A tryptophan on one of the target's β-strands is the landmark of this site, with other aromatic and polar side chains around it on strands and loops. The target is a cyclophilin-like domain-containing protein from Pasteurellaceae, possibly just one domain of it, and the binder is a nanobody. Every structure and outcome here is computed, and none has been tested experimentally.

Target sequence: MRKTGLLSLLLSIFMLPNAAAENTVKYRGNTMNITIGQSTFSTELADTKAAQELTALLPLTLEMQDHLSNEKFAELPKDLSRNDQAVGRIEAGDIMLWGGNTLVVFYESFQSSYRYTKLGKIKNTAQLKNAVGAGKVTMTFSP

Starting nanobody: QVQLQESGGGLVQPGGSLRLSCAASGTTFPLAAMGWYRQAPGKERELVASIDIYPKAKYAESVEGRFTISRDNVKNTLYLQMNSLKPEDTAMYYCRDDERDSWGQGTQVTVSS

Predicted complex (target, then binder):
């Protein structure tokens, strides 16, 4: 008995990515707050499975380490579902997942060749760099 | 599209040291997740060490304290410094770009008394 052509037509979905230049991840307006010292930053969560899984861990207080004066990072208490995409340009306020369990909050904008799973973005970044400071910083992530 | 080439393997006595290199080409050698894997005859391939962009390093329990993974982003090269080598470290060693699922061809390490 021959295989159905429906599986071959489902593989034509892979042809759609060849026509589309990038994956699209929407921000759906669900929110999370990040508290850093006396400052609270509102965020918009990404429409990714990882972002949904992150909300199930909240509230979460993390000691964030600095990387290259561009971003703060910490390990999450569990791995989240990866859907890594090339992002091209990082913007200050972007919140990303690296390697399944590394939460990253960017406070600078730059071009990146790395792949991340999007978690969210900070809506208003005007005070973000001042709030995070140099070195380690404690961030509280809350609903 | 990443191309990986291992080198630095060879024959060494127990207690000796080797440094493996993995040259990456075909893209900017990005600060991506990279790893060293090994496979001995008749055994399954296993993770030896991995390193990410932050750079967080992880090691198999059997090599921790003896092996050190590192990277040089200027030379686009991943390293594995292997100290205090034991006969059980004998294997084909592979470099892998964990993000792109790309493998090198391997370099043989043989530790014999």

Residues are numbered sequentially along each chain, with no antibody numbering scheme. At the start, the binder's CDR2 carries most of the contacts: D52 and I53 meet target W98, Y54 sits among the strand residues, and K56 forms a salt bridge with target E75. From CDR1, P30 and L31 meet target Y114. Each mutant is compared with the parent sequence, the best design up to that point.

## Mutant 1: I53A and Y54R

Pairing I53A with Y54R has a strongly negative predicted effect. In the parent, I53 lies against target W98 and Y114, while Y54 nestles among target H67, E71, F73, W98, T102 and V104. The mutant has no reliable binding pose. Both mutations remove hydrophobic surface, but their effects cannot be separated here.

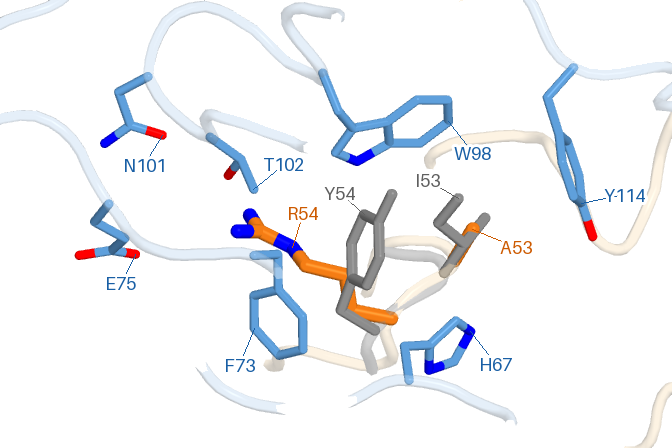
I53A and Y54R overlaid on the parent's pose near target H67, F73, W98 and Y114, with old side chains gray, new ones orange and target residues blue. These views use one predicted model apiece and draw its polar contacts as dashes; the text goes by what most predictions agree on, which may be fewer bonds.

## Mutant 2: Y54D

With Y54D, the nanobody is far less likely to bind, by the model. Besides its ring contacts, the tyrosine hydrogen-bonds to target E71 and Y116; with aspartate, no dependable placement emerges. Aspartate is probably too short to fill the pocket, and would bring negative charge toward E71.

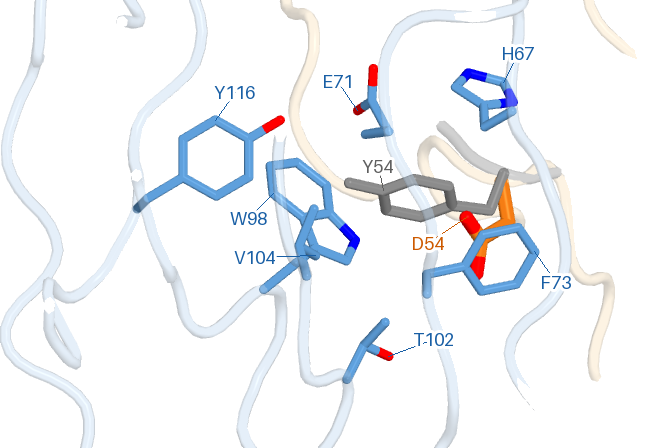
Y54D overlaid on the parent's pose, with target E71, F73, W98 and Y116.

## Mutant 3: Y54R

Y54R alone ranks far lower. Arginine might seem a good partner for target E71, yet the model cannot settle on a complex. A flexible, charged chain is presumably a poor substitute for a flat ring beside target F73, W98 and V104. This mutation suffices for a large drop, so mutant 1 says little about I53A.

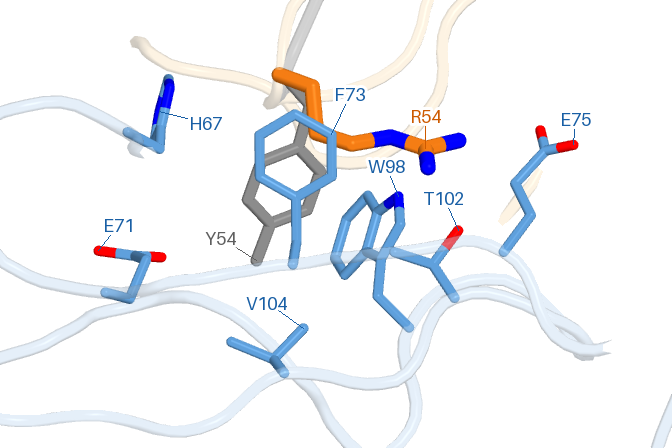
Y54R overlaid on the parent's pose, with target E71, F73, E75 and W98.

## Mutant 4: D52P

D52P is computed to be highly unfavorable. Binder D52 rests against target W98 and hydrogen-bonds to it, whereas the proline mutant cannot be placed with confidence. Proline has no side-chain hydrogen-bond acceptor, and its ring restricts the backbone, which could disturb the CDR2 residues that follow.

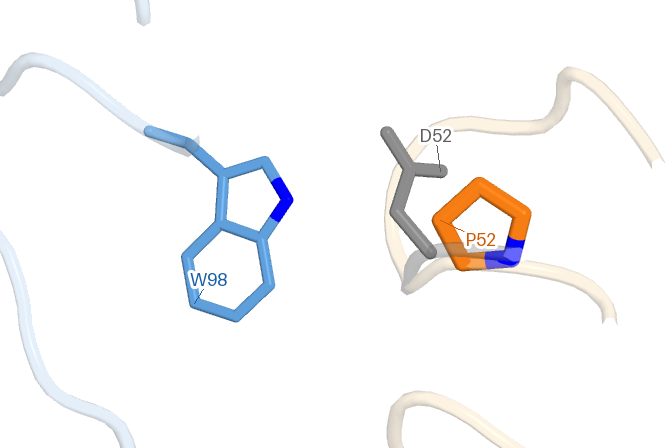
D52P beside target W98.

## Mutant 5: I53T

I53T leaves the ranking about the same. Threonine keeps the contact with target Y114, but loses the one with W98 and the backbone hydrogen bond to H67. Binder Y54 also gives up its hydrogen bond to target Y116. In exchange, binder A32 meets W98 and the P30 backbone hydrogen-bonds to Y114. Gains and losses seem to cancel, and the parent keeps I53.

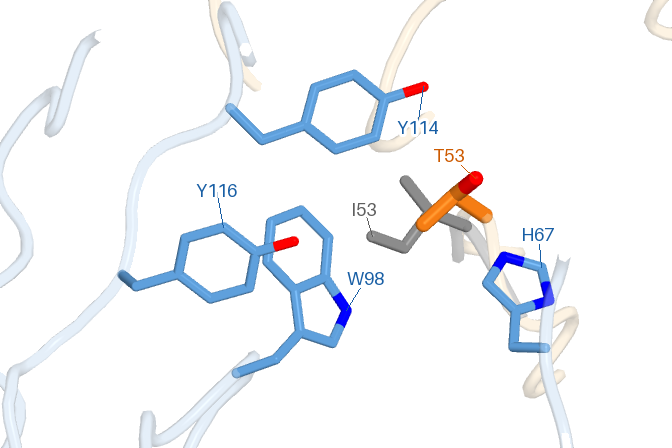
I53T with target H67, W98, Y114 and Y116.

## Mutant 6: P55G

The predicted effect of P55G is positive. Neither proline nor glycine at this CDR2 position makes lasting contact with the target, but the binding pose shifts. Direct contacts at 55 therefore cannot explain the gain; glycine may free the backbone to seat its neighbors better. G55 joins the parent sequence, in which binder Y54 now also lies against target Y116.

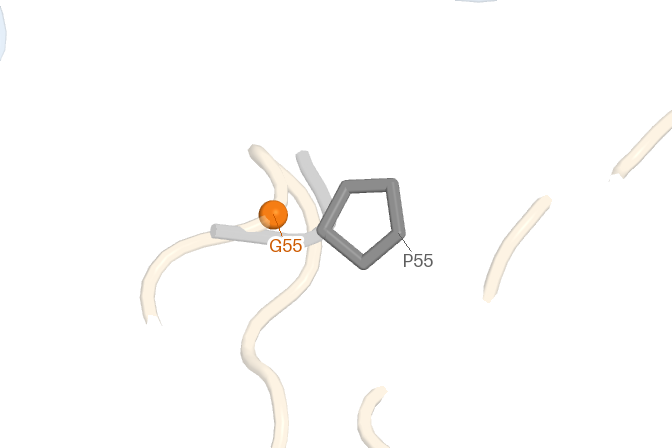
P55G, with no target residue close enough to be drawn.

## Mutant 7: D52Y and Y54D

Together, D52Y and Y54D are expected to reduce affinity sharply. The parent's D52 bond to target W98 and its filled Y54 pocket give way to an uncertain pose. The loop has the same residue types as before, but trading their places does not preserve the fit. Y54D was already damaging alone, so the effect of D52Y is unknown.

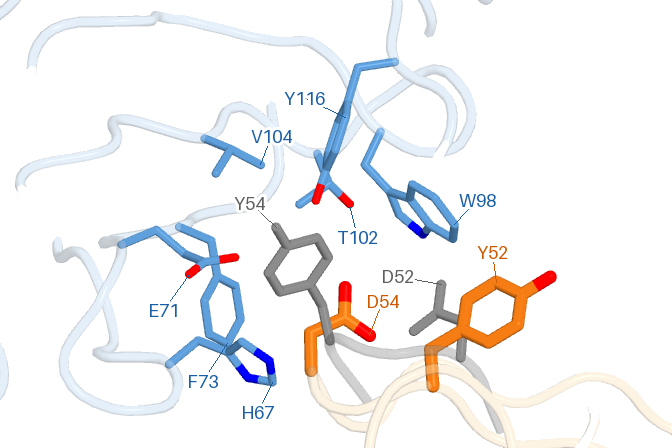
D52Y and Y54D overlaid on the parent's pose, with target H67, E71, F73 and W98.

## Mutant 8: D52W

D52W ranks lower than the parent. One might picture two tryptophans stacking, but the new ring makes no stable contact with the target, and the aspartate's hydrogen bond to W98 is gone. Binder F29 picks up a contact with target S112, apparently too little to compensate.

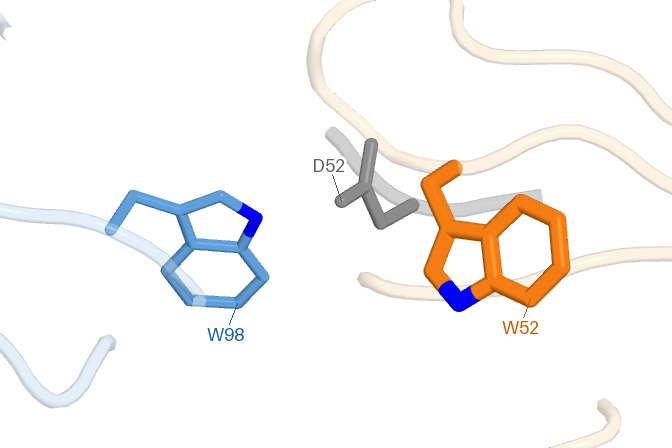
D52W beside target W98.

## Mutant 9: Y54R

On the parent carrying G55, Y54R is again computed to be very unfavorable. The tyrosine's ring contacts and its hydrogen bonds to target E71 and Y116 are replaced by no trustworthy pose. Whatever freedom glycine gives the loop, it does not appear to accommodate arginine.

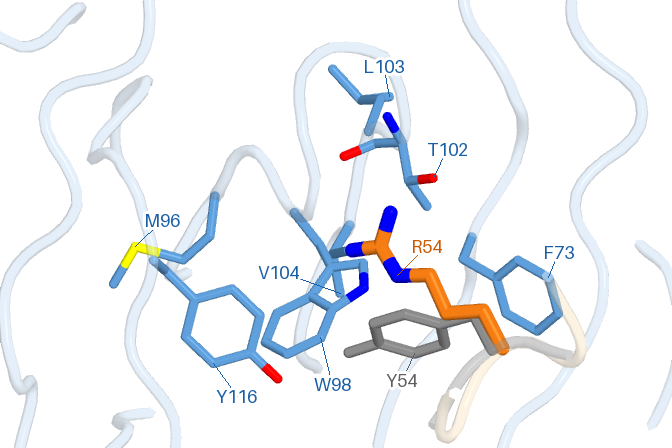
Y54R overlaid on the parent's pose, with target F73, W98, V104 and Y116.

## Mutant 10: L31D and Y54H

The combination of L31D and Y54H makes binding much less likely, by the model. In this parent, L31 of CDR1 only grazes target Y114, while Y54 is closely surrounded. The mutant finds no convincing placement. The smaller ring at 54 is the likelier cause, though this pair cannot establish that.

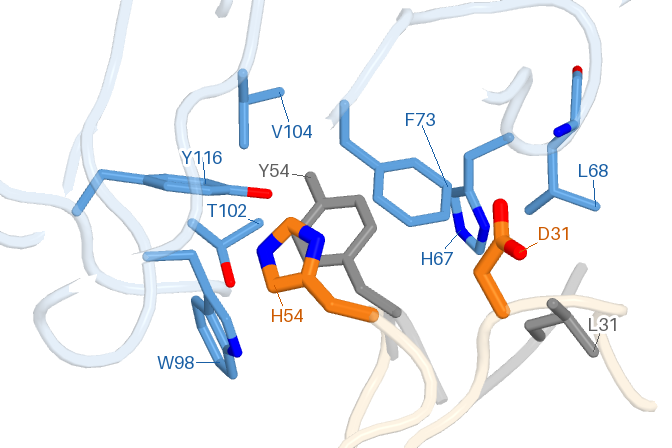
L31D and Y54H overlaid on the parent's pose, with target H67, L68, F73 and W98.

## Mutant 11: E99R

For E99R, the predicted effect is strongly negative. Binder E99, in CDR3, has no persistent contact with the target, yet reversing its charge leaves the pose unresolved. The contacts do not explain this; a change in loop shape or overall electrostatics is possible.

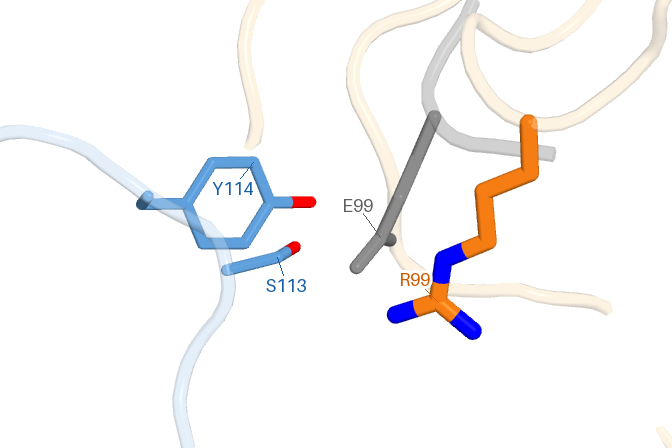
E99R overlaid on the parent's pose, with target S113 and Y114.

## Mutant 12: I53L

I53L is expected to enhance affinity. Leucine keeps isoleucine's contacts with target W98 and Y114 and adds one with H67. Binder D52 stops resting on W98 but keeps its hydrogen bond. Leucine is the same size as isoleucine and branches farther from the backbone, which may suit the space among these rings. L53 is carried forward.

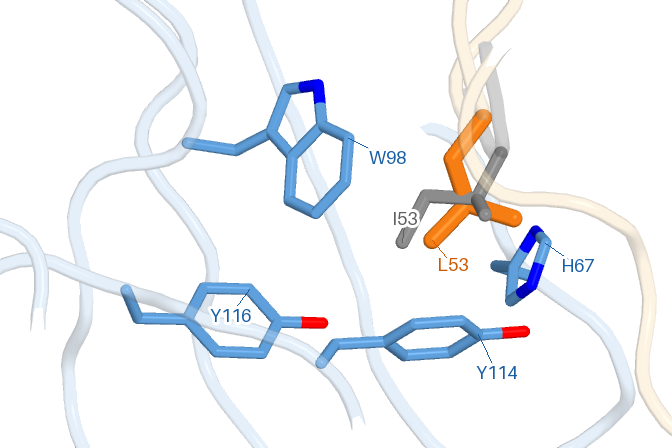
I53L with target H67, W98, Y114 and Y116.

## Mutant 13: A32F and L53Y

Introducing A32F and L53Y drops the design far down the ranking. In the parent, A32 of CDR1 and L53 both lie against target W98 and Y114; with the larger residues, no credible pose is found. Adding rings to an already occupied space probably crowds it, although either mutation could be responsible.

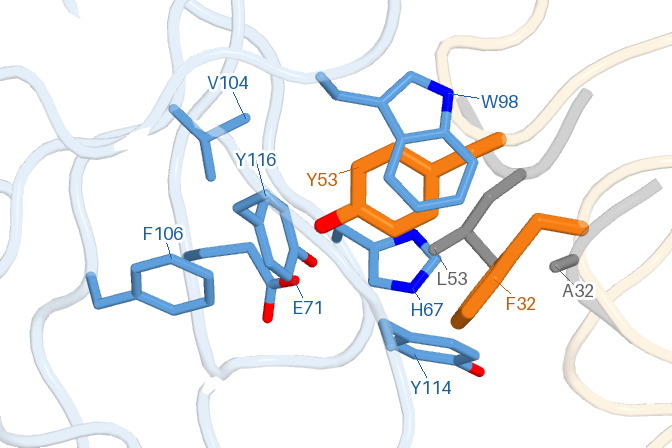
A32F and L53Y overlaid on the parent's pose, with target H67, W98, F106 and Y114.

## Mutant 14: Y54H

Y54H by itself is computed to be severely unfavorable, and the model loses confidence in the pose. Histidine is aromatic and can hydrogen-bond, but it is shorter than tyrosine. It likely cannot both fill the pocket and reach target E71 and Y116. This mutation could account for mutant 10 without any contribution from L31D.

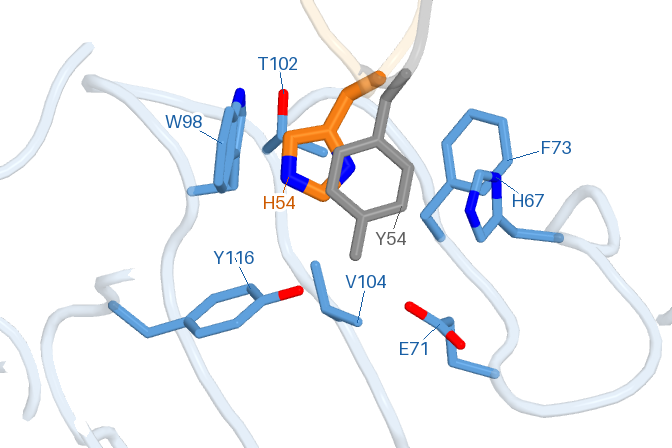
Y54H overlaid on the parent's pose, with target E71, F73, W98 and Y116.

## Mutant 15: F29E and L31P

With F29E and L31P in CDR1, the design ranks higher. F29 only brushes target Y114, whereas glutamate lies against that ring and hydrogen-bonds to both the backbone and side chain of target S113. Position 31 has no sustained target contact before or after, though proline could stiffen the loop. The new bonds are a plausible source of the gain, but neither mutation is tested alone. Both enter the parent sequence.

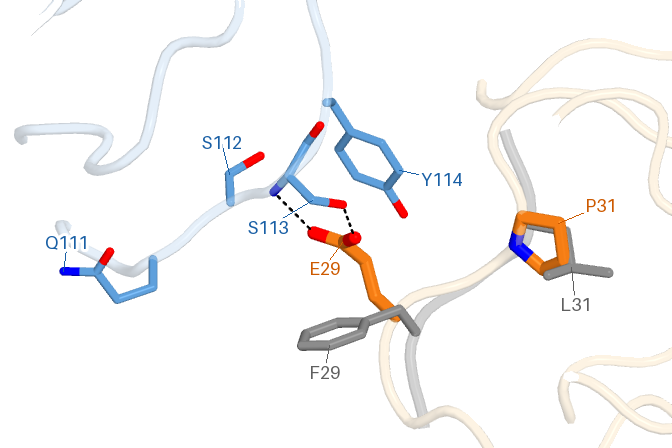
F29E and L31P with target Q111, S112, S113 and Y114.

## Mutant 16: E29K

E29K is expected to reduce affinity. Lysine loses the glutamate's contacts with target S113 and Y114 and instead hydrogen-bonds to the backbone of target Q111. Binder D52 regains its packing against W98, without making up the difference. This suggests that the target loop is better served by a side chain that accepts hydrogen bonds from S113, and E29 stays.

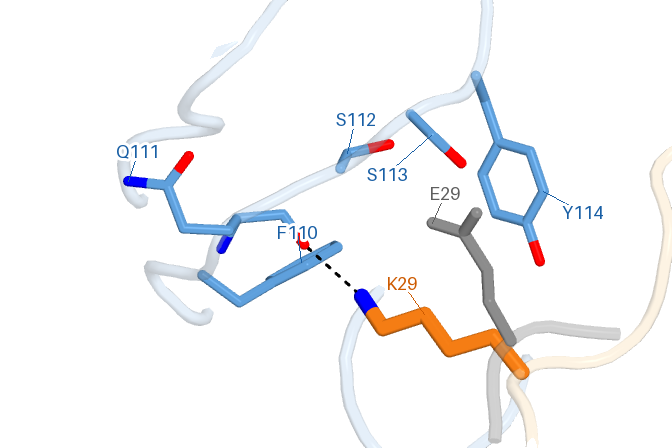
E29K with target Q111, S112, S113 and Y114.

## Mutant 17: Y54F

By the model, Y54F is far less likely to bind. Phenylalanine keeps the ring and removes only the hydroxyl that hydrogen-bonds to target E71 and Y116, yet no reliable pose remains. Taken with the aspartate, arginine and histidine mutants, this suggests that the pocket needs both a ring and a precisely placed polar tip.

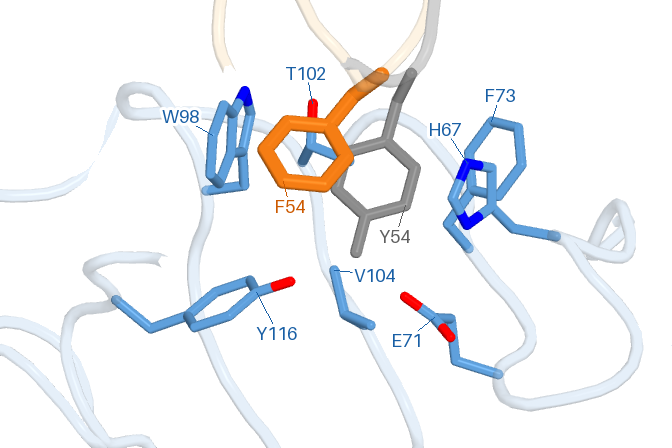
Y54F overlaid on the parent's pose, with target E71, F73, W98 and Y116.

## Mutant 18: D52N

D52N has a large negative predicted effect. Asparagine is nearly the shape of aspartate, but it only skims target W98, and the hydrogen bond there is lost. Binder K56 also loses the hydrogen bond it makes to target N101 in this parent. The carboxylate seems to matter, although the contacts do not explain why the drop is steeper than with tryptophan.

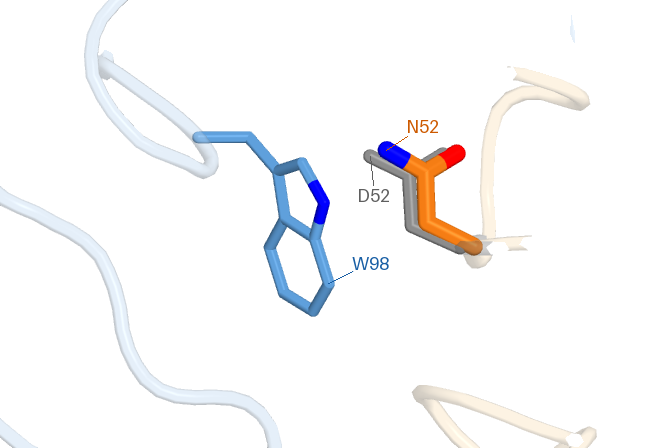
D52N beside target W98.

## What the target wants

The best design overall is mutant 15, which carries F29E, L31P, I53L and P55G. It ranks far higher than the starting nanobody, and its interface is predicted with confidence.

Final nanobody: QVQLQESGGGLVQPGGSLRLSCAASGTTEPPAAMGWYRQAPGKERELVASIDLYGKAKYAESVEGRFTISRDNVKNTLYLQMNSLKPEDTAMYYCRDDERDSWGQGTQVTVSS

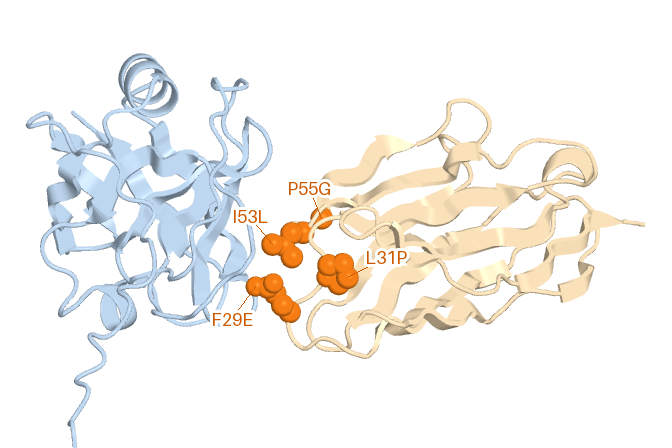
The whole final complex, with the target pale blue, the binder pale orange and the side chains that differ from the start as orange spheres.

The predictions favor an interface built on CDR2. Binder position 54 calls for tyrosine, with its ring among target H67, F73, W98 and V104 and its hydroxyl bonded to E71 and Y116. Position 52 favors aspartate, hydrogen-bonded to target W98. At 53, leucine fits best of the residues tried, lying against target H67, W98 and Y114. At 55, glycine is preferred to proline, probably for its backbone freedom.

In CDR1, the predictions favor glutamate at 29, facing target S113 and Y114, accompanied by proline at 31. Binder P30 meets target L68 and Y114, and A32 fits against W98 and Y114. Binder K56 bonds to target N101 and framework N73 to target H67, though neither these two nor P30 is tested by mutation.

The predictions argue against replacing Y54 or D52, even with close relatives, and against enlarging 32 and 53 together. They also disfavor lysine at 29 and arginine at 99, even though E99 makes no lasting contact with the target.